Recognition of a thioredoxin surface by an antibody Fv

The site on this thioredoxin, from a bacterium of the Terrabacteria group, posed a problem of mixed chemistry. Tryptophan, proline and methionine side chains offered greasy surface to bury, but they lay among aspartates, an arginine and exposed backbone groups, which generally need new polar partners when water is displaced. An antibody had to accommodate both kinds of surface at once.

The target sequence was: MINLTNENFNELISQGVVLVDFSASWCGPCRMLSPILEELSKDSTLKVIKVDVDLHNNLAQQYTIMSVPTLMLFKDGKTISQKSGFMSLEDLQSWIKSSI

The starting Fv, with its heavy chain (HC) and light chain (LC), was: VH: EVQLQESGPSLVKPSQTLSLTCSVTGDPDTKDKLSWIRKFPGNKLEYMGYIGSGGSTNYHPSLKSRISITRDTSKNQHYLQLSSVTTEDTATYYCANPELDYWGEGTLVTVSA VL: DIVLTQSPATLSVTPGDSVSLSCRASQSVFLNLHWYQQKSHESPRLLIKYASTLESGIPSRFSGSGSGTDFTLSINSVETEDFGMYFCQQGFMLLKTFGGGTKLEIK

The predicted pose of the binder on its target:
Amino acid sequence: MINLTNENFNELISQGVVLVDFSASWCGPCRMLSPILEELSKDSTLKVIKVDVDLHNNLAQQYTIMSVPTLMLFKDGKTISQKSGFMSLEDLQSWIKSSI
Amino acid sequence: EVQLQESGPSLVKPSQTLSLTCSVTGDPDTKDKLSWIRKFPGNKLEYMGYIGSGGSTNYHPSLKSRISITRDTSKNQHYLQLSSVTTEDTATYYCANPELDYWGEGTLVTVSA
Amino acid sequence: DIVLTQSPATLSVTPGDSVSLSCRASQSVFLNLHWYQQKSHESPRLLIKYASTLESGIPSRFSGSGSGTDFTLSINSVETEDFGMYFCQQGFMLLKTFGGGTKLEIK
């Protein structure tokens, strides 16, 4: 799983299936979701990126993030689905499968 | 031990800028992140906004044209400024961590001619 | 904006009574609902976080329940120190909101 720092976000989402987790360090449900996303990221066909909305406020504003956690699914640079709130590993896997 | 303490003038005239300081001791997390909340007469609480780790701010939409939340991490202080105040801005002002699990003691600010 | 509606506005009880306070959200906040007590001349005090988790140092007579849009704070056998204001607060949105409060007062 990539914790976004100085990487170019648009390049990271440009190809393939990319799951982005918009989170915050003060967010309890975000901390619960993090180990689930690490497990999910073991799937070599899926890139998982974590974006802290307080460190990357420009991205949070660009994508109109108003709650955390918010999960966005990208396919080849385009948003194809999003969900807000905590999700189990099973629910994440089902959501991703049904969206691609 | 975390301590948050609000300070500033208790009386402000209409059209002036309300300026408050929140001093932080004992918590590295609130050095760079803080929320401001106010309680109106009649016990109504309003979340005014917060400053996050990167220094970016999120403000209540009704306040966005008048509010500024800033910080000086070297002094462990955060600042609230609210411009063009009216009597409707009379409230007790609190600072708190972003999760709102610990709050300052609060300071009453009266806006009166 | 998520509106939190608390009821009743005022609850008059005798010490020893058991009570329930209601908070209803205009849309789902999942479990991101927190309860505070505020006594006269004091800061708000966190009682319950994430709907049902009792904060450290809070007496076990306090409990919370609910999820989604409907939440309850319960106090078993109210003590004289429990009188004051009770607020719910949603933490789901980046910009938090509070309920209008319930005043717990002696009958």

Residues were numbered sequentially along each chain, not by an antibody convention, and those without an HC or LC label belong to the target. All structures and effects described here were computed from predicted interfaces, and none was measured. Each step was compared with the best design up to that point, called the reference.

At the start, the second HC loop gathered around Asp54, while the third lay against Trp26 and reached Arg31. The LC covered Pro29 and the stretch from Met66 to Val68, where LC Leu94 both packed and made a backbone hydrogen bond to Met66.

The first step, HC S53D, was predicted to be beneficial. In the second HC loop, the serine had only grazed Ser25, Asp54 and Leu55, whereas the aspartate formed a hydrogen bond to Ser25. HC Lys33 also came to pack on Trp26, although LC Tyr50 lost its bond to the Gly28 backbone. A carboxylate is a good acceptor, and the new bond may have outweighed the repulsion from nearby Asp52. This variant became the reference.

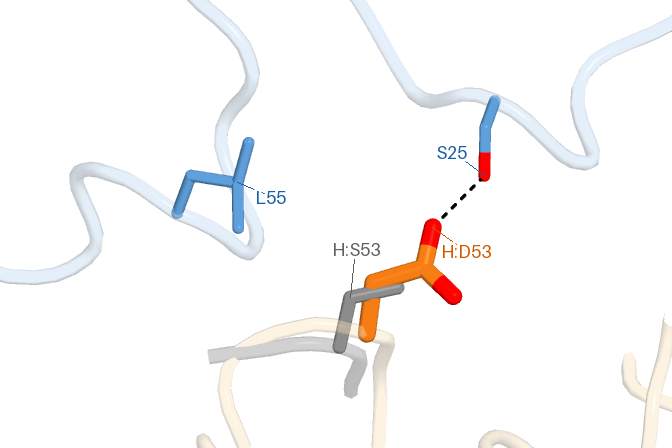
HC S53D beside Ser25 and Leu55, with the old side chain in gray, the new one in orange and target residues in blue. Only one of the repeated predictions is pictured each time, with dashes for its possible hydrogen bonds; a bond that most other predictions lack is treated as absent in the text.

With HC Y50E, predicted affinity fell sharply. The tyrosine, in the same loop, had packed on Trp26 and Asp54 and hydrogen-bonded to the latter. The variant could not be placed reliably on the target, so its contacts were unknown, but it had traded an aromatic hydrogen-bond donor for a negative charge that would presumably repel Asp54.

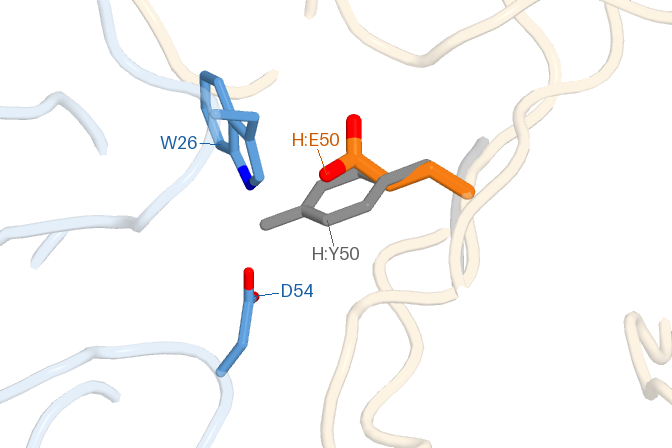
HC Y50E, laid onto the earlier design's pose, with Trp26 and Asp54.

According to the prediction, HC E99Y bound less well than the reference. The glutamate, in the third HC loop, had packed on Trp26, hydrogen-bonded to the Gly28 backbone and formed a salt bridge with Arg31. Tyrosine kept only the packing, and HC Lys33 and HC Tyr50 lost their hold on Trp26. The ring apparently could not make up for the missing polar interactions.

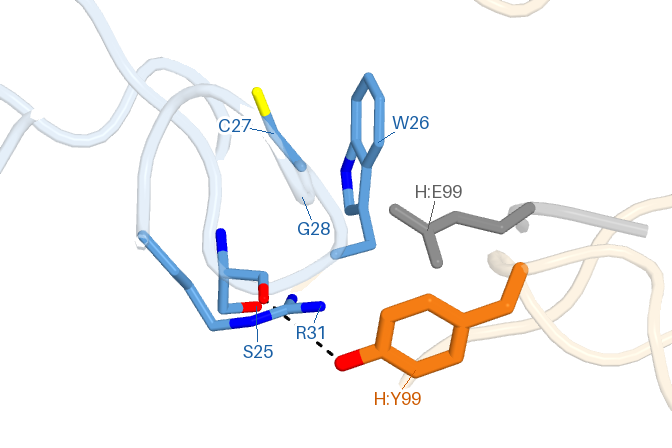
HC E99Y with Ser25, Trp26, Cys27, Gly28 and Arg31.

Under LC N32I and LC F92L together, the modelled interface became neither stronger nor weaker. In the first LC loop, isoleucine packed on Pro29, which the asparagine had hardly reached. In the third, leucine kept the phenylalanine's contact with Ser67 but not with Ser84. A gain and a loss may have cancelled, or neither may have mattered much. The pair was not kept.

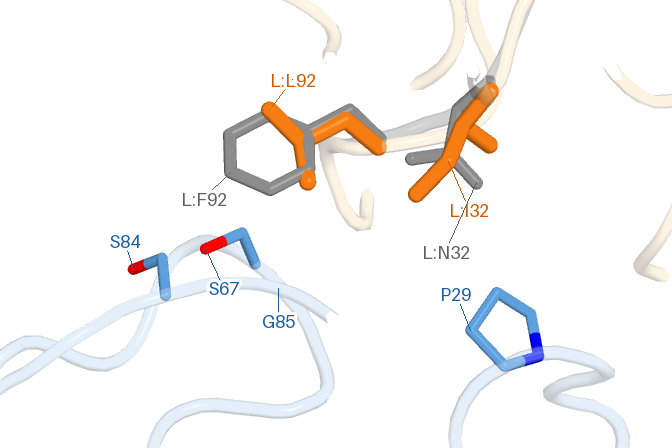
LC N32I and LC F92L with Pro29, Ser67, Ser84 and Gly85.

There was reason to expect that HC P98A would leave binding about the same. Alanine packed on Trp26 as proline had, suggesting that the proline ring was dispensable. HC Lys33 and HC Tyr50 again came away from Trp26, while LC Phe30 gained contact with Gly85 and LC Tyr50 regained its bond to Gly28. The reference kept its proline.

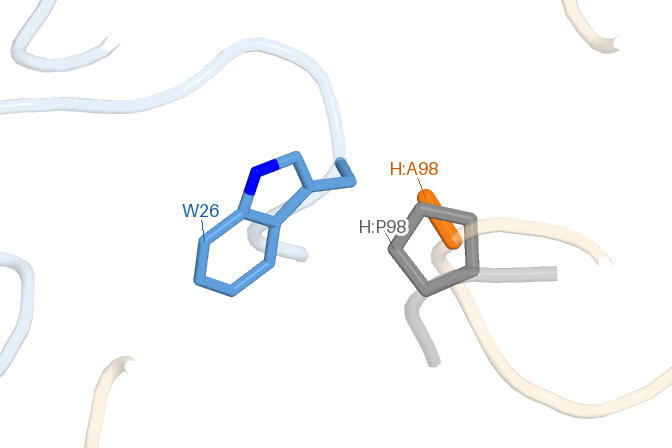
HC P98A next to Trp26.

LC Y50L was judged inconsequential for predicted binding and was set aside. In the second LC loop, leucine took over the tyrosine's packing on Pro29, a contact that a nonpolar side chain could evidently supply without a ring. Elsewhere, LC Phe30 reached Gly85 and LC Phe92 made a backbone hydrogen bond with Val68, while HC Lys33 left Trp26.

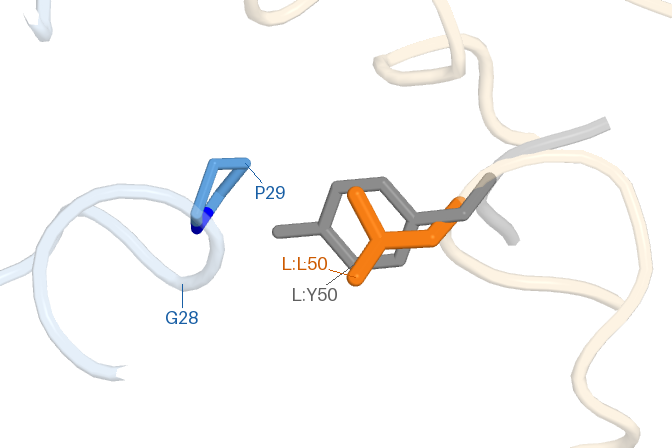
LC Y50L with Gly28 and Pro29.

HC Y50V brought a steep drop in computed affinity. No dependable complex emerged, but valine lacks both the reach with which tyrosine had spanned Trp26 and Asp54 and the hydroxyl for a hydrogen bond. Since valine is uncharged, repulsion alone could not explain the sensitivity of this position.

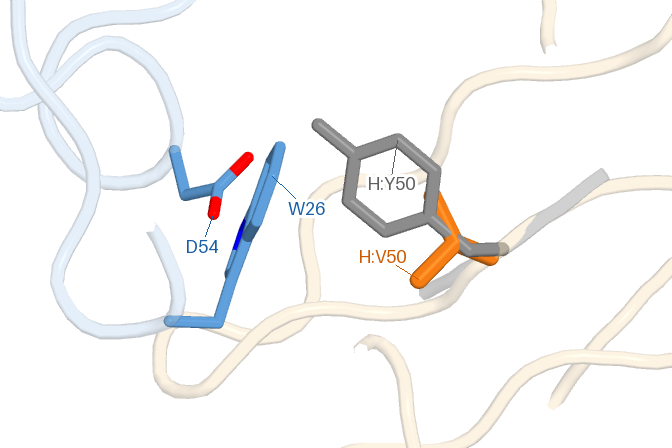
HC Y50V, superimposed on the earlier design's pose, with Trp26 and Asp54.

The prediction had the combination of HC Y50L and LC K96L binding far worse than the reference. The lysine, in the third LC loop, had merely brushed Trp26, and the variant's binding geometry was uncertain. The two effects could not be separated, but the result matched the other replacements of HC Tyr50, all of which removed the ring and its hydroxyl.

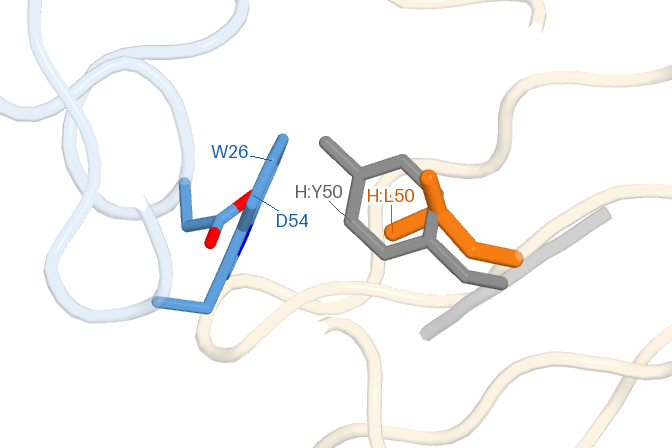
HC Y50L with Trp26 and Asp54.

Under HC S56H, the modelled interface became weaker. The serine, in the second HC loop, had hydrogen-bonded to the Asp54 backbone and packed on Asn57. Histidine preserved the packing but lost the bond, probably because its bulkier ring could not put a donor where the short hydroxyl had been.

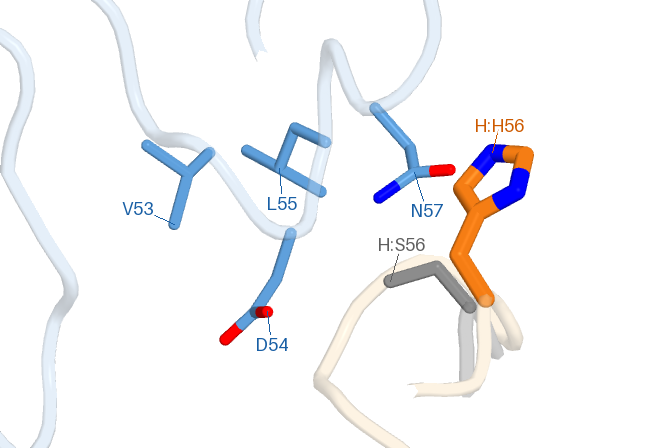
HC S56H with Val53, Asp54, Leu55 and Asn57.

HC S56N combined with HC E99V was expected to weaken binding greatly. This step replaced both the serine bonded to the Asp54 backbone and the glutamate paired with Arg31, and it yielded no trustworthy pose. Valine cannot form a salt bridge, and asparagine may have fitted the serine's place poorly, but their shares of the loss were unknown.

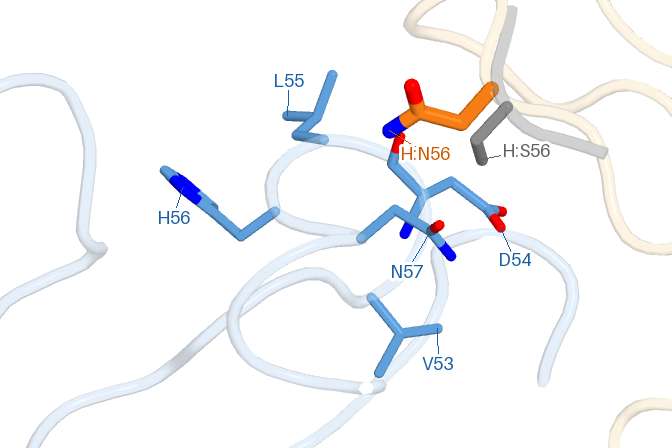
HC S56N with Val53, Asp54, Leu55, His56 and Asn57.

HC D53H was predicted to be detrimental. Histidine gave up the aspartate's bond to Ser25, hydrogen-bonded to Asp52 instead and packed on Leu55. HC Lys33 exchanged its Trp26 contact for a bond to Ser25, and LC Tyr50 bonded to Gly28. Relieving a like-charge pairing might have seemed attractive, and the contacts did not readily explain the decline.

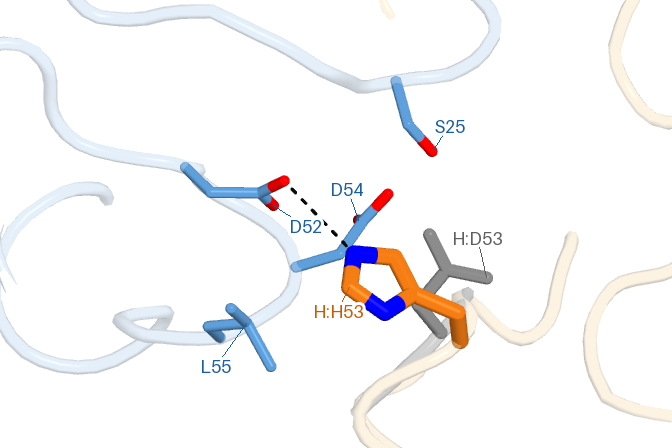
HC D53H with Ser25, Asp52, Asp54 and Leu55.

With HC G54A and LC F92L, predicted affinity dropped markedly. The glycine had lain lightly against Asp54 and Leu55, and alanine packed on Leu55. LC Leu92 kept Ser67, lost Ser84 and made a backbone hydrogen bond with Val68. Since LC F92L had been tolerated alongside LC N32I, suspicion fell on the alanine, which may have crowded the loop or restricted its backbone, although no variant tested it alone.

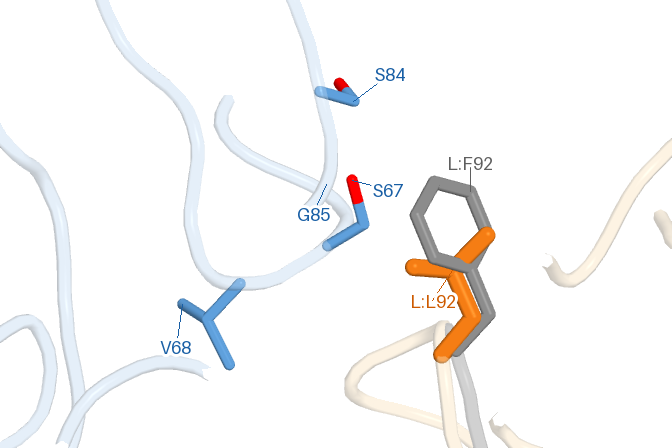
LC F92L with Ser67, Val68, Ser84 and Gly85.

According to the model, HC D53S together with LC Y50F bound much more weakly than the reference. The restored serine lost the bond to Ser25 and again barely reached the target, while phenylalanine packed on Pro29 as tyrosine had. Undoing the first step plausibly contributed, but the loss was larger than that step's gain, so the missing LC hydroxyl may also have mattered.

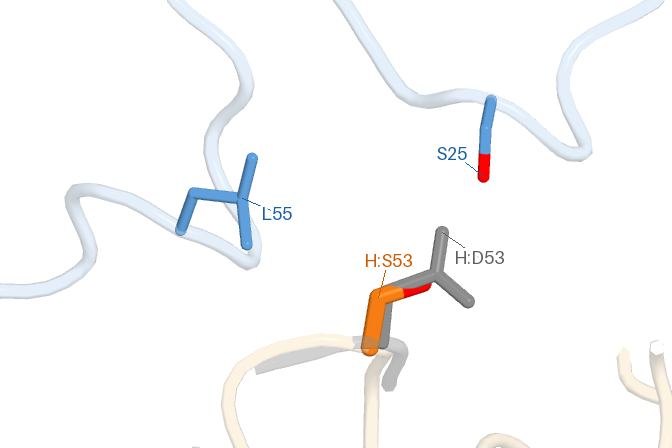
HC D53S with Ser25 and Leu55.

Under LC L31F, the computed interface became stronger, and the variant became the reference. Neither leucine nor phenylalanine made steady contact with the target in this comparison, so direct interactions did not account for the gain. The larger ring may have helped to settle the first LC loop.

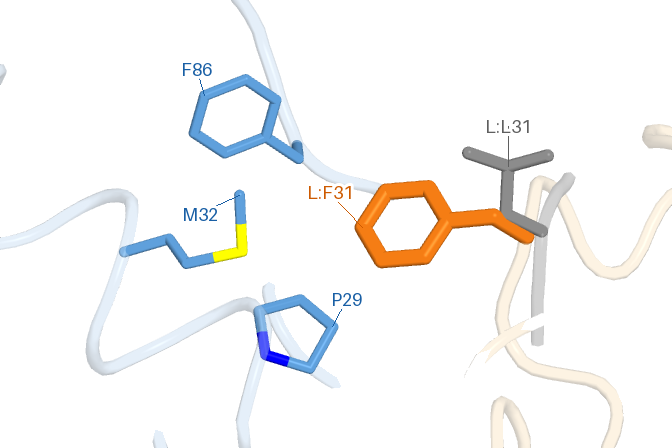
LC L31F with Pro29, Met32 and Phe86.

There was reason to expect weaker binding from HC K33H combined with LC F30A. In the first HC loop, histidine packed on Trp26, where lysine had only skimmed Ser25 and Trp26 in this reference. Alanine, however, lost the phenylalanine's packing on Ser84 and Gly85. A flat ring suits the exposed surface around a glycine, making its removal a plausible but unproven cause.

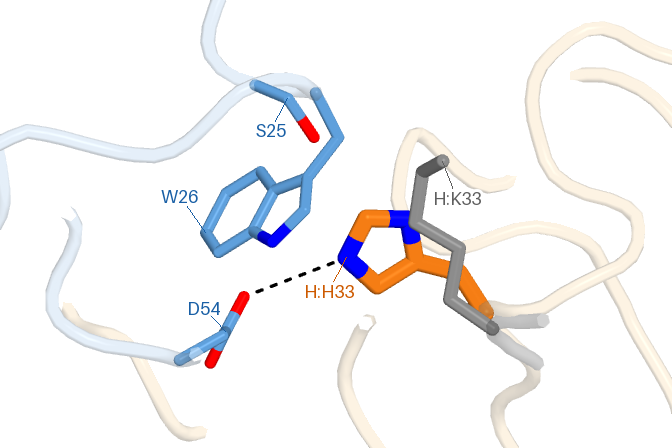
HC K33H with Ser25, Trp26 and Asp54.

HC D32E together with HC P98M was predicted to be beneficial, and both were carried forward. Neither acidic residue in the first HC loop made steady contact with the target. Methionine replaced proline against Trp26, while HC Glu99 ceased to pack there. A flexible sulfur-containing side chain often sits well on an indole ring, but the benefit could not be assigned to either substitution alone.

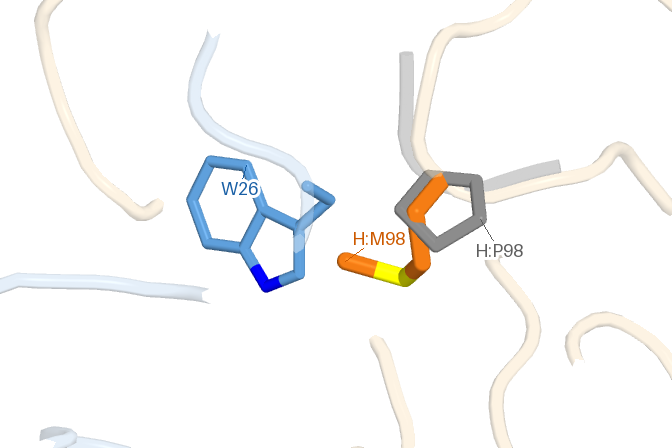
HC P98M next to Trp26.

That variant was the best overall, carrying HC D32E, HC S53D, HC P98M and LC L31F. Its sequences were: VH: EVQLQESGPSLVKPSQTLSLTCSVTGDPDTKEKLSWIRKFPGNKLEYMGYIGDGGSTNYHPSLKSRISITRDTSKNQHYLQLSSVTTEDTATYYCANMELDYWGEGTLVTVSA VL: DIVLTQSPATLSVTPGDSVSLSCRASQSVFFNLHWYQQKSHESPRLLIKYASTLESGIPSRFSGSGSGTDFTLSINSVETEDFGMYFCQQGFMLLKTFGGGTKLEIK

It was predicted to bind far better than the starting design, with a confidently modelled interface. In this complex LC Phe31 did pack on Pro29 and Met32, offering a possible explanation for its earlier benefit, while HC Glu99 no longer figured among the main contacts.

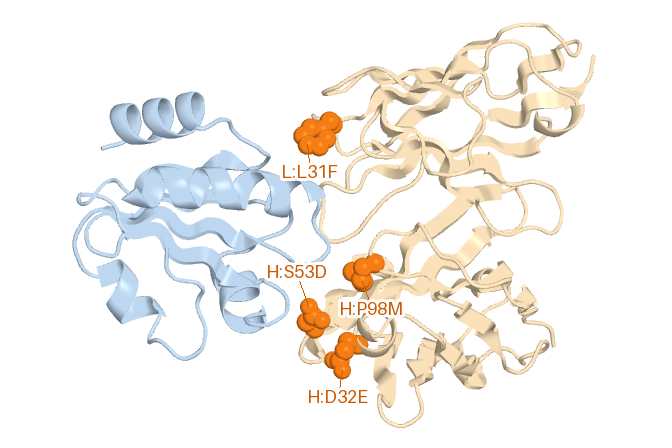
The final complex, with the target in pale blue, the binder in pale orange and side chains that differ from the start as orange spheres.

The predictions favored a precise polar arrangement around Ser25 and Asp54: tyrosine at HC 50, aspartate at HC 53, serine at HC 56 and probably glycine at HC 54. Near Trp26, HC 98 accepted several nonpolar side chains, with methionine in the best design, and HC 99 fared better as a glutamate able to reach Arg31. On the LC side, they favored phenylalanine at position 31 and probably 30, toward Pro29, Met32 and Gly85, with tyrosine or leucine at LC 50. LC Phe92, LC Met93 and LC Leu94 covered Met66 to Val68, although the latter two were never varied. The changes to avoid, by these predictions, were replacing HC Tyr50 with an acidic or aliphatic residue and exchanging the hydrogen-bonding side chains at HC 53, HC 56 and HC 99 for bulkier rings.